The target, a 10 kDa chaperonin from a marine sediment metagenome: MKLRPLHDYILVDQPQAKNISYGGIIIAGDQEKPLRGTVLEVGPGRFFCDKRIKPTVKVGDTVLFGKSVGEEVELDSNTTIFVLRETQILAVVE

The starting binder, a nanobody: QVQLVESGGGLVQPGGSLRLSCAASGFSMYYITMSWVRQAPGEGFEWVSSISHLGRREDGDSAKGRFTTSRDDAKNTLYLQMSNLQPEDTGVYYCATGRVWDGEPLFKSWGQGTQVTVSS

In silico complex, binder last:
């Protein structure tokens, strides 16, 4: 299902940390919530005096954000995304 | 109900080609990075390739130059086009949701796999 974020909302892919054991190999995720994610969708930006102020991040960017910000959203049984406001994004990883 | 079903495996001669498919059901692939993982007989899992929701691929060393991962989100299907296959490519190929993160593979859901055998 495709989403079209409003205002300055940014949708971000959040990796799912979990332990996986197949064939004797344990694949462990980070014990801490990741501080970065890949931008999935970008809202049009705030509308101010008949002008949109477009966010500076682009779809496909890797962004850094604080551990305690944003909202984790489950779209269906296997799809979870993270929703941020532009101001909650600290940097783009280049 | 979440399900990943791989198909298209089989026996092929060295230098041959195969196209693997993975049909996803019970969820939408649209925002999910999808991956191919393989396991040779008696060995551990090897990451083959990943493709992001934007179609950006990351290939493992064994896949570079020979394998092409693609996706058709309208059909909710992941593909792996394999060419110039060699005996060391023999194994079970799995479709998975997830990706390698900071050198660690983080895969959430897996299919049952499809057997690929490369021998004369």
């Amino acid at each position: 299902m495709k989403l079209r974020p409003l205002h300055d909302y940014i949708l971000v892919d959040q990796p799912q940390a979990k332990n996986i054991s197949y064939g004797g190999i344990i694949i462990a995720g980070d014990q801490e919530k990741p501080l970065r994610g890949t931008v999935l969708e970008v809202g049009p930006g705030r509308f101010f005096c008949d002008k949109r102020i477009k966010p500076t991040v682009k779809v496909g960017d890797t962004v850094l954000f604080g551990k305690s910000v944003g909202e984790e959203v489950e779209l269906d049984s296997n799809t979870t995304i993270f929703v941020l406001r532009e101001t909650q994004i600290l940097a783009v990883v280049e | 109900q979440v399900q990943l079903v791989e198909s298209g495996g089989g026996l092929v001669q060295p230098g041959g080609s195969l196209r693997l498919s993975c049909a996803a059901s019970g969820f939408s692939m649209y925002y999910i990075t999808m991956s191919w993982v393989r396991q040779a007989p008696g060995e551990g899992f090897e990451w083959v390739s990943s493709i992001s929701h934007l179609g950006r691929r990351e290939d493992g060393d064994s896949a570079k130059g020979r394998f092409t991962t693609s996706r058709d989100d309208a059909k909710n299907t992941l593909y792996l086009q394999m060419s110039n296959l060699q005996p060391e490519d023999t194994g079970v190929y799995y479709c998975a949701t997830g990706r390698v993160w900071d050198g660690e593979p983080l895969f959430k859901s897996w299919g049952q796999g499809t057997q690929v055998t490369v021998s004369s």

The target's site combines strand residues, including Asp13, Leu40 and Glu41, with loop residues such as Lys2, Pro15 and Asn78. Numbering is sequential along each chain and follows no antibody scheme. All structures and effects on binding here are computed, not measured. Each mutant is built on and compared with the incumbent, the best design so far.

## Ser28Asp and Leu106Phe

What do Ser28Asp in CDR1 and Leu106Phe in CDR3 do together? They strengthen the modelled interaction, and this mutant becomes the incumbent. The starting design has no reliable placement, but now Asp28 hydrogen-bonds to the target's Met1 backbone and, through its own backbone, to Asp76. Phe106 rests against target Pro15 and Asn19. Neither replacement can be credited alone.

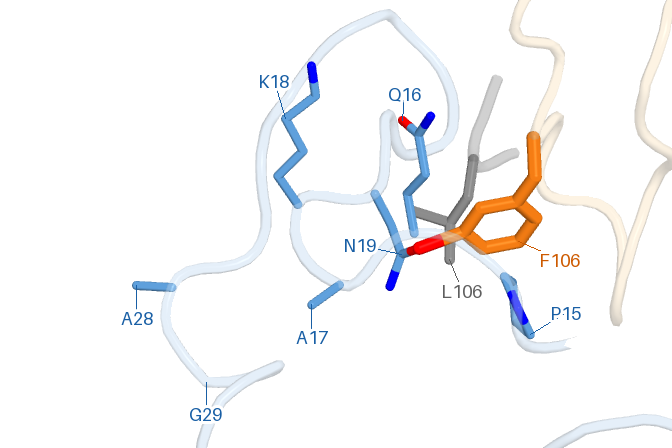
Leu106Phe, with the old side chain gray, the new one orange, and target residues including Pro15 and Asn19 blue. Only one of the repeated predictions is pictured each time, with dashes for its possible hydrogen bonds; the discussion ignores those that don't recur across predictions.

## Tyr31Asn

How does Tyr31Asn in CDR1 fare? The modelled interaction gets much weaker, so tyrosine stays. Tyr31 lies against target Lys2, Leu3, Leu40, Glu41 and Leu75, and hydrogen-bonds to Glu41 and the Leu3 backbone. Asparagine probably lacks the reach and ring surface for this, and the mutant cannot be placed confidently.

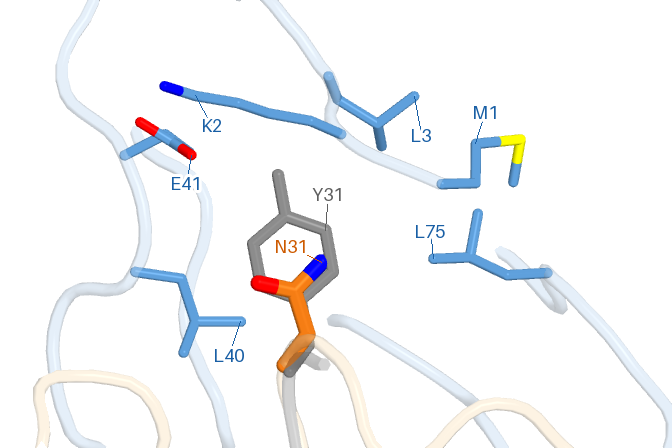
Tyr31Asn overlaid on the earlier pose, near target Leu3, Leu40 and Glu41.

## Phe27Tyr

What follows from Phe27Tyr in CDR1? A weaker modelled interaction, and the mutant is dropped. Phe27 leans on target Asn78. With the added hydroxyl, the binder's position is uncertain, leaving no contacts to explain the loss.

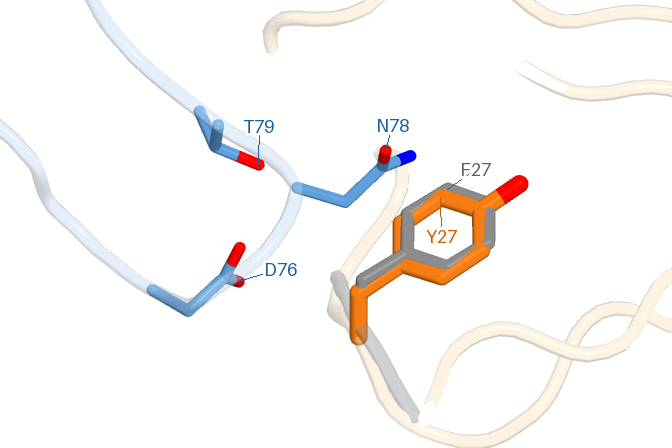
Phe27Tyr overlaid on the earlier pose, beside target Asp76, Asn78 and Thr79.

## Pro105Leu

Does Pro105Leu in CDR3 matter? The modelled interaction is about the same, and proline stays. Proline grazes target Ile20 and leucine grazes Ile25, so neither side chain seems to contribute much.

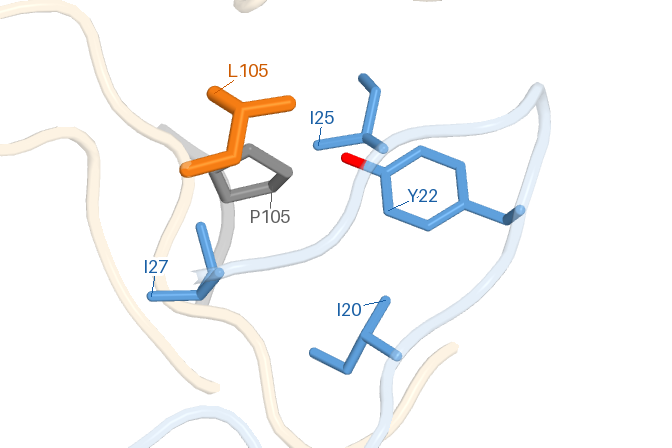
Pro105Leu near target Ile20 and Ile25.

## Tyr31His and Lys108Leu

What about Tyr31His in CDR1 with Lys108Leu in CDR3? The modelled interaction weakens sharply, and both are discarded. The mutant has no dependable pose. Since Lys108 only brushes target Ser77 and Asn78, losing Tyr31's broad contact is the likelier cause, though the pair does not isolate it.

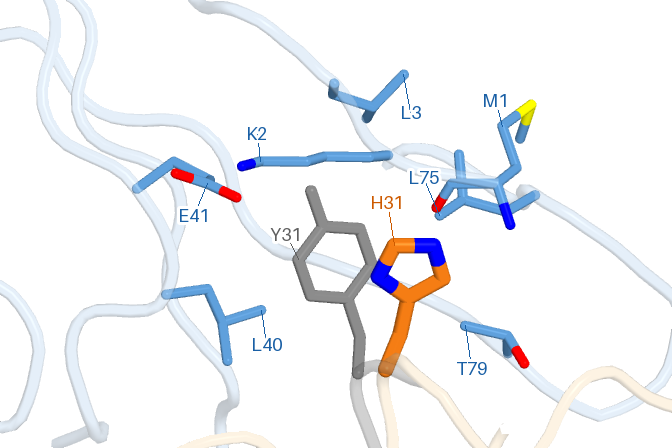
Tyr31His overlaid on the earlier pose, among target Leu3, Leu40 and Glu41.

## Ile32Thr

What does Ile32Thr do in CDR1? It makes the modelled interaction stronger and is kept. Isoleucine presses against target Thr79, whereas threonine only skims Asn78 and Thr79. Meanwhile, binder Thr97 gains packing and a hydrogen bond with target Asn78. The smaller, more polar side chain may let this polar stretch of the target settle closer.

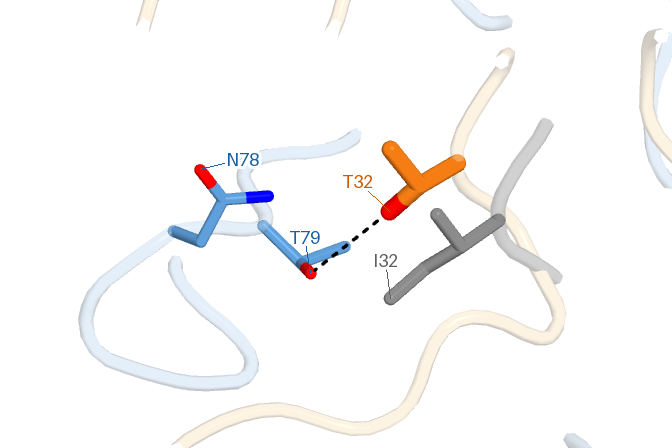
Ile32Thr beside target Asn78 and Thr79.

## Tyr30Arg

How does the design respond to Tyr30Arg in CDR1? Its modelled interaction is far weaker, so Tyr30 remains. The ring lies against target Lys2, and with arginine no convincing pose emerges. Placing a positive charge beside that lysine is plausibly unfavorable.

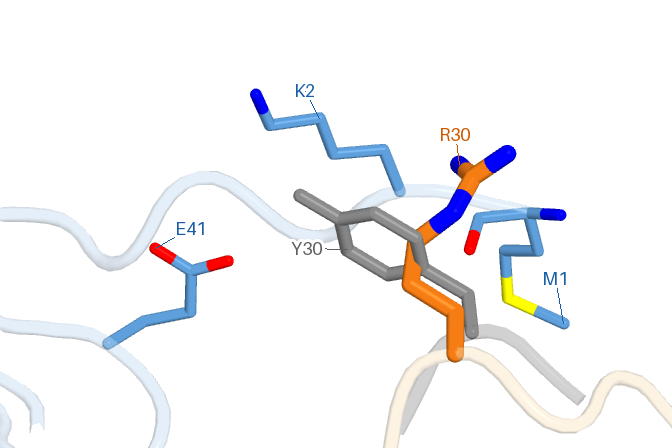
Tyr30Arg near target Met1, Lys2 and Glu41.

## Phe27Tyr and Thr97Ser

What happens when Phe27Tyr comes with Thr97Ser in CDR3? The modelled interaction gets stronger, and both join the incumbent. Tyr27 still leans on target Asn78, and Ser97 keeps the hydrogen bond to it without threonine's packing. Target Thr79 gains contact with binder Thr32 and the Asp28 backbone, while binder Lys108 loses a hydrogen bond to Asn78's backbone. Phe27Tyr alone was unfavorable earlier, so its effect may depend on Ser97 or Thr32, or it may simply be outweighed.

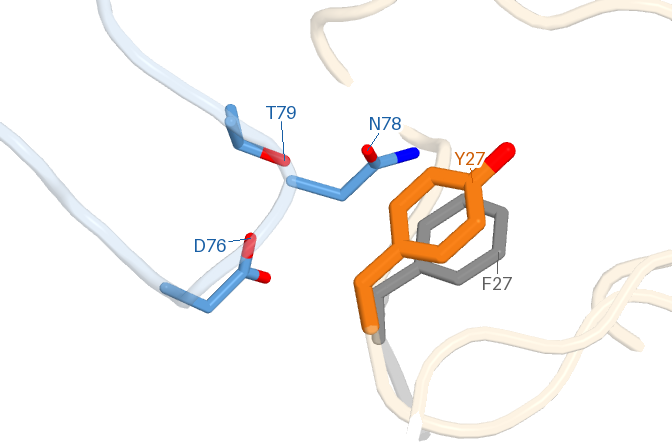
Phe27Tyr with target Asp76, Asn78 and Thr79.

## Thr33Ile and Arg56Lys

Where do Thr33Ile in CDR1 and Arg56Lys in CDR2 lead? To a weaker modelled interaction, so neither is kept. Isoleucine touches target Asp13 but cannot supply threonine's hydrogen bond, probably a poor trade beside a carboxylate. Lys56 loses arginine's faint contact with target Gly60. New packing by binder Arg99 and Phe106 evidently does not compensate.

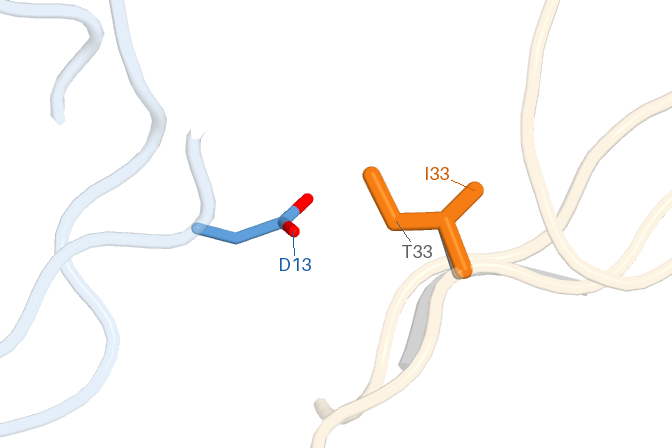
Thr33Ile beside target Asp13.

## Tyr31Asp

What is the effect of Tyr31Asp? The modelled interaction becomes much weaker, and the incumbent stands. No trustworthy pose remains. Like asparagine and histidine, aspartate probably cannot match tyrosine's fit among the target's leucines, and its charge may also repel Glu41.

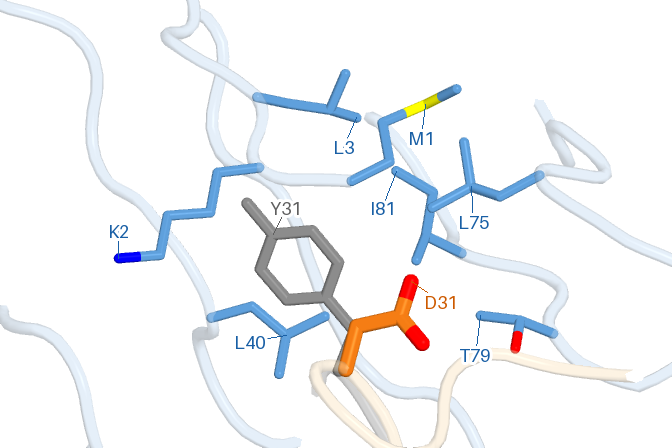
Tyr31Asp overlaid on the earlier pose, near target Leu3, Leu40 and Leu75.

## Asp28Thr and Phe107Tyr

How do Asp28Thr in CDR1 and Phe107Tyr in CDR3 perform? They weaken the modelled interaction and are set aside. Thr28 keeps the backbone hydrogen bond to target Asp76 but loses the bonds to Met1 and Thr79. Position 107's backbone bond to target Asn19 fades to a light touch. Either replacement could be responsible.

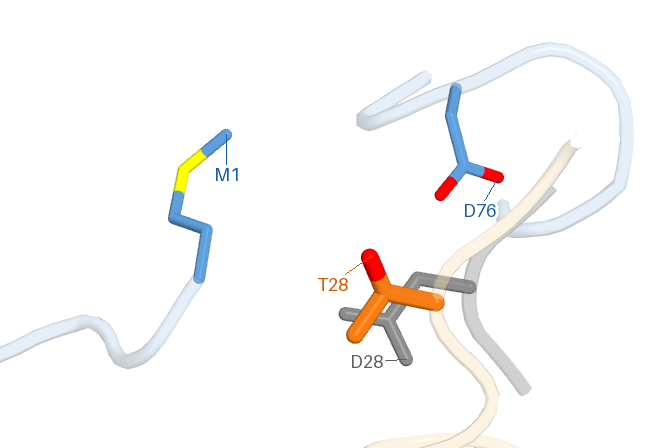
Asp28Thr with target Met1 and Asp76.

## Asp28Tyr

And Asp28Tyr by itself? The modelled interaction is weaker, so aspartate stays. Tyrosine rests on target Met1 instead of hydrogen-bonding to it, and keeps the backbone bond to Asp76 but not Thr79. Binder Tyr31 also loses packing against target Leu3. A short hydrogen-bond acceptor seems to suit this spot better than a bulky ring.

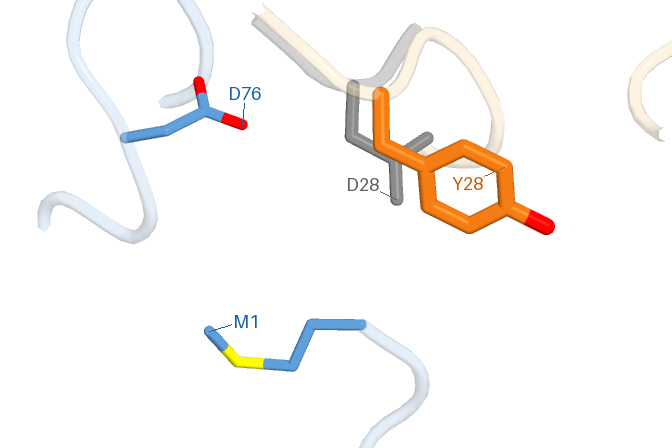
Asp28Tyr with target Met1 and Asp76.

## His53Met

What comes of His53Met in CDR2? The modelled interaction hardly changes, and histidine is retained. Methionine keeps the packing against target Leu40 but drops the hydrogen bond to its backbone. That bond may be dispensable, or offset by binder Phe106's new contact with target Ala17.

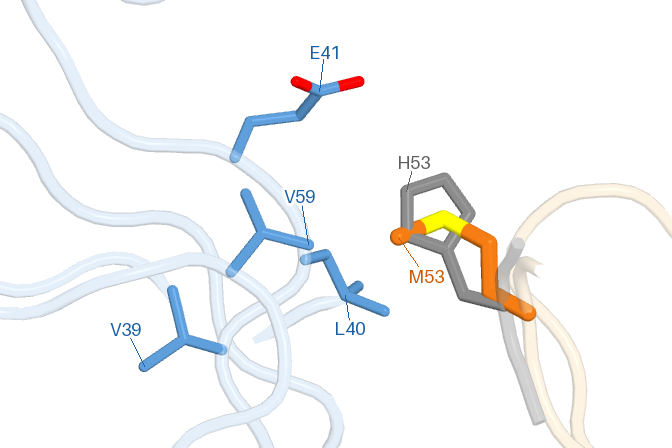
His53Met near target Leu40 and Val59.

## Lys108Met

How does Lys108Met in CDR3 turn out? The modelled interaction strengthens, giving a new incumbent. Lysine lies against target Asn78, whereas methionine settles on Gln16, Ala17 and Lys18. Binder Pro105 and Phe106 now reach target Gln31, and framework Phe45 meets target Ile27, although hydrogen bonds to target Thr38 and Thr79 disappear. An uncharged, flexible side chain may sit more easily beside Lys18.

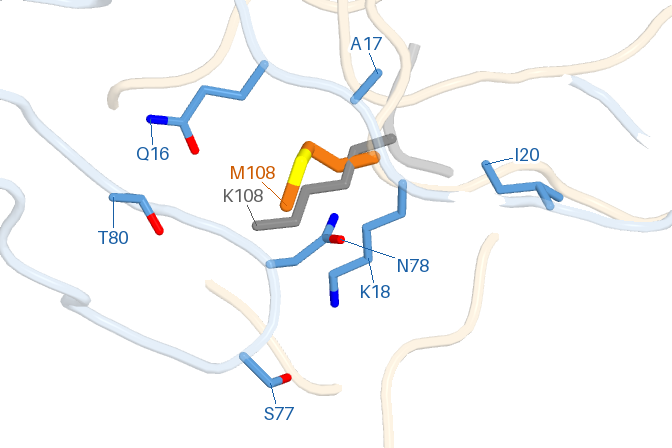
Lys108Met with target Gln16, Ala17, Lys18 and Asn78.

## Gly26Arg and Trp101Ile

What results from Gly26Arg in CDR1 plus Trp101Ile in CDR3? A far weaker modelled interaction, and both are rejected. Tryptophan covers target Pro15, Arg36, Gly37 and Thr62, while isoleucine reaches only Pro15. CDR3 also loses its Gln31 contacts and a backbone bond to target Lys18, despite regaining the bond to Thr38. Position 26 gives up just a glancing contact with target Ser77, so the missing ring is the likelier cause.

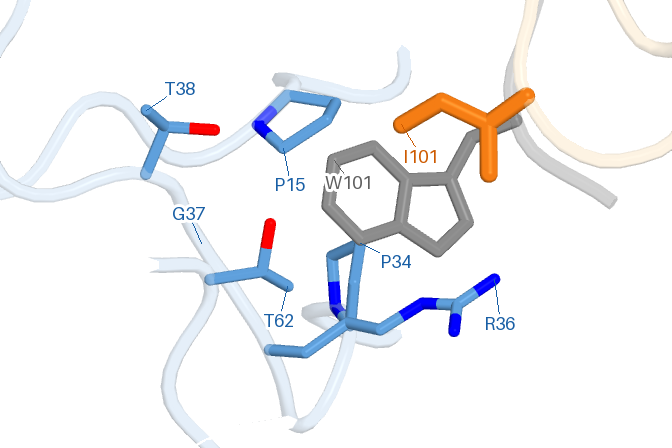
Trp101Ile among target Pro15, Arg36, Gly37 and Thr62.

## Ser52Gly

Does Ser52Gly in CDR2 change anything? The modelled interaction gets stronger, and glycine is carried forward. Neither residue touches the target steadily, but binder Arg99 regains its hydrogen bond to target Thr38. The effect is presumably indirect, perhaps through added room or backbone freedom.

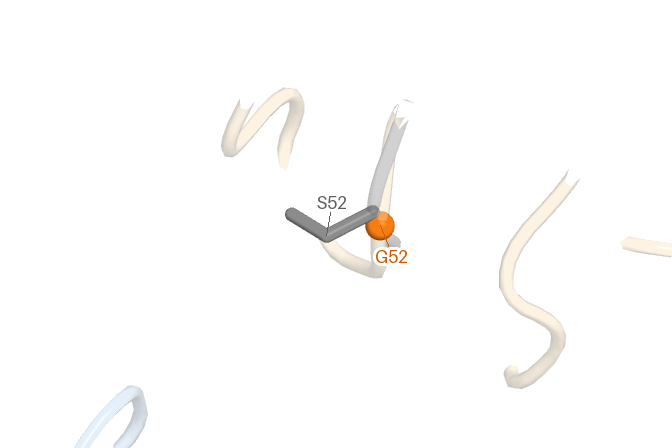
Ser52Gly, with no target residue close enough to draw.

## Gly26Arg and Leu54Gly

What if Gly26Arg accompanies Leu54Gly in CDR2? The modelled interaction stays about level, and neither is adopted. Arg26 brushes target Ser77 as glycine does, while Gly54 loses a marginal contact with target Val59. Binder His53 gains a hydrogen bond to target Leu40, and binder Phe45 leaves target Ile25. Arginine's apparent tolerance here further implicates Trp101Ile in the earlier loss.

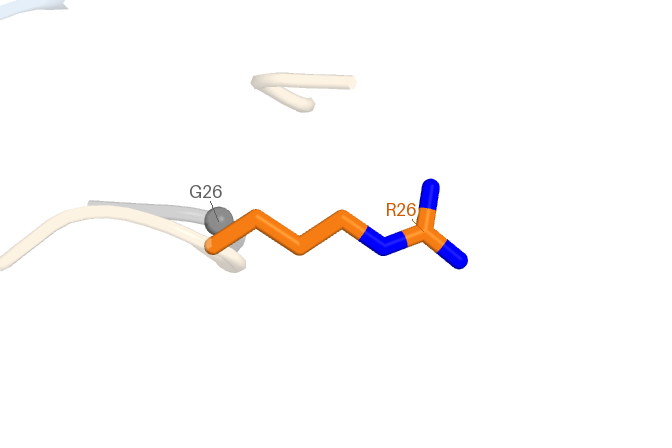
Gly26Arg, with no target residue within drawing range.

## What does this target want from a binder?

The best design carries Phe27Tyr, Ser28Asp, Ile32Thr, Ser52Gly, Thr97Ser, Leu106Phe and Lys108Met. Its interface is confidently predicted, and its modelled interaction is far stronger than the starting design's.

Its sequence: QVQLVESGGGLVQPGGSLRLSCAASGYDMYYTTMSWVRQAPGEGFEWVSSIGHLGRREDGDSAKGRFTTSRDDAKNTLYLQMSNLQPEDTGVYYCASGRVWDGEPFFMSWGQGTQVTVSS

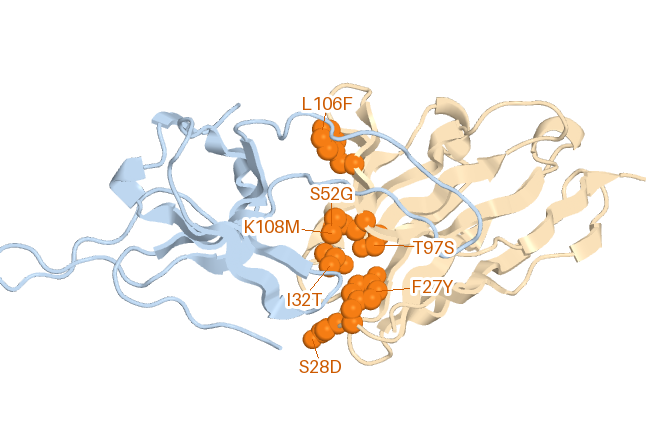
The final complex, with the target pale blue, the binder pale orange, and side chains that differ from the start as orange spheres.

In CDR1, the predictions favor tyrosine at 31, combining packing with hydrogen bonds around target Leu3 and Glu41, and at 30, against target Lys2. They prefer short polar residues nearby: aspartate at 28 for the target's Met1 backbone, threonine at 32, and probably threonine at 33 for target Asp13. Tyr27 and Ser97 are supported as a pair at target Asn78.

In CDR3, they favor large nonpolar surfaces along the target's Pro15 to Lys18 stretch: Met108 and, on evidence from paired replacements, Trp101 and Phe106. Framework Phe45, Tyr94 and Trp110 cover the target's loop isoleucines, though no mutant tests them. Glycine is preferred at 52, without direct contact.

The predictions argue against shortening Tyr31 or Trp101, putting arginine at 30, or trading the hydrogen bonds at 28 and 33 for packing alone.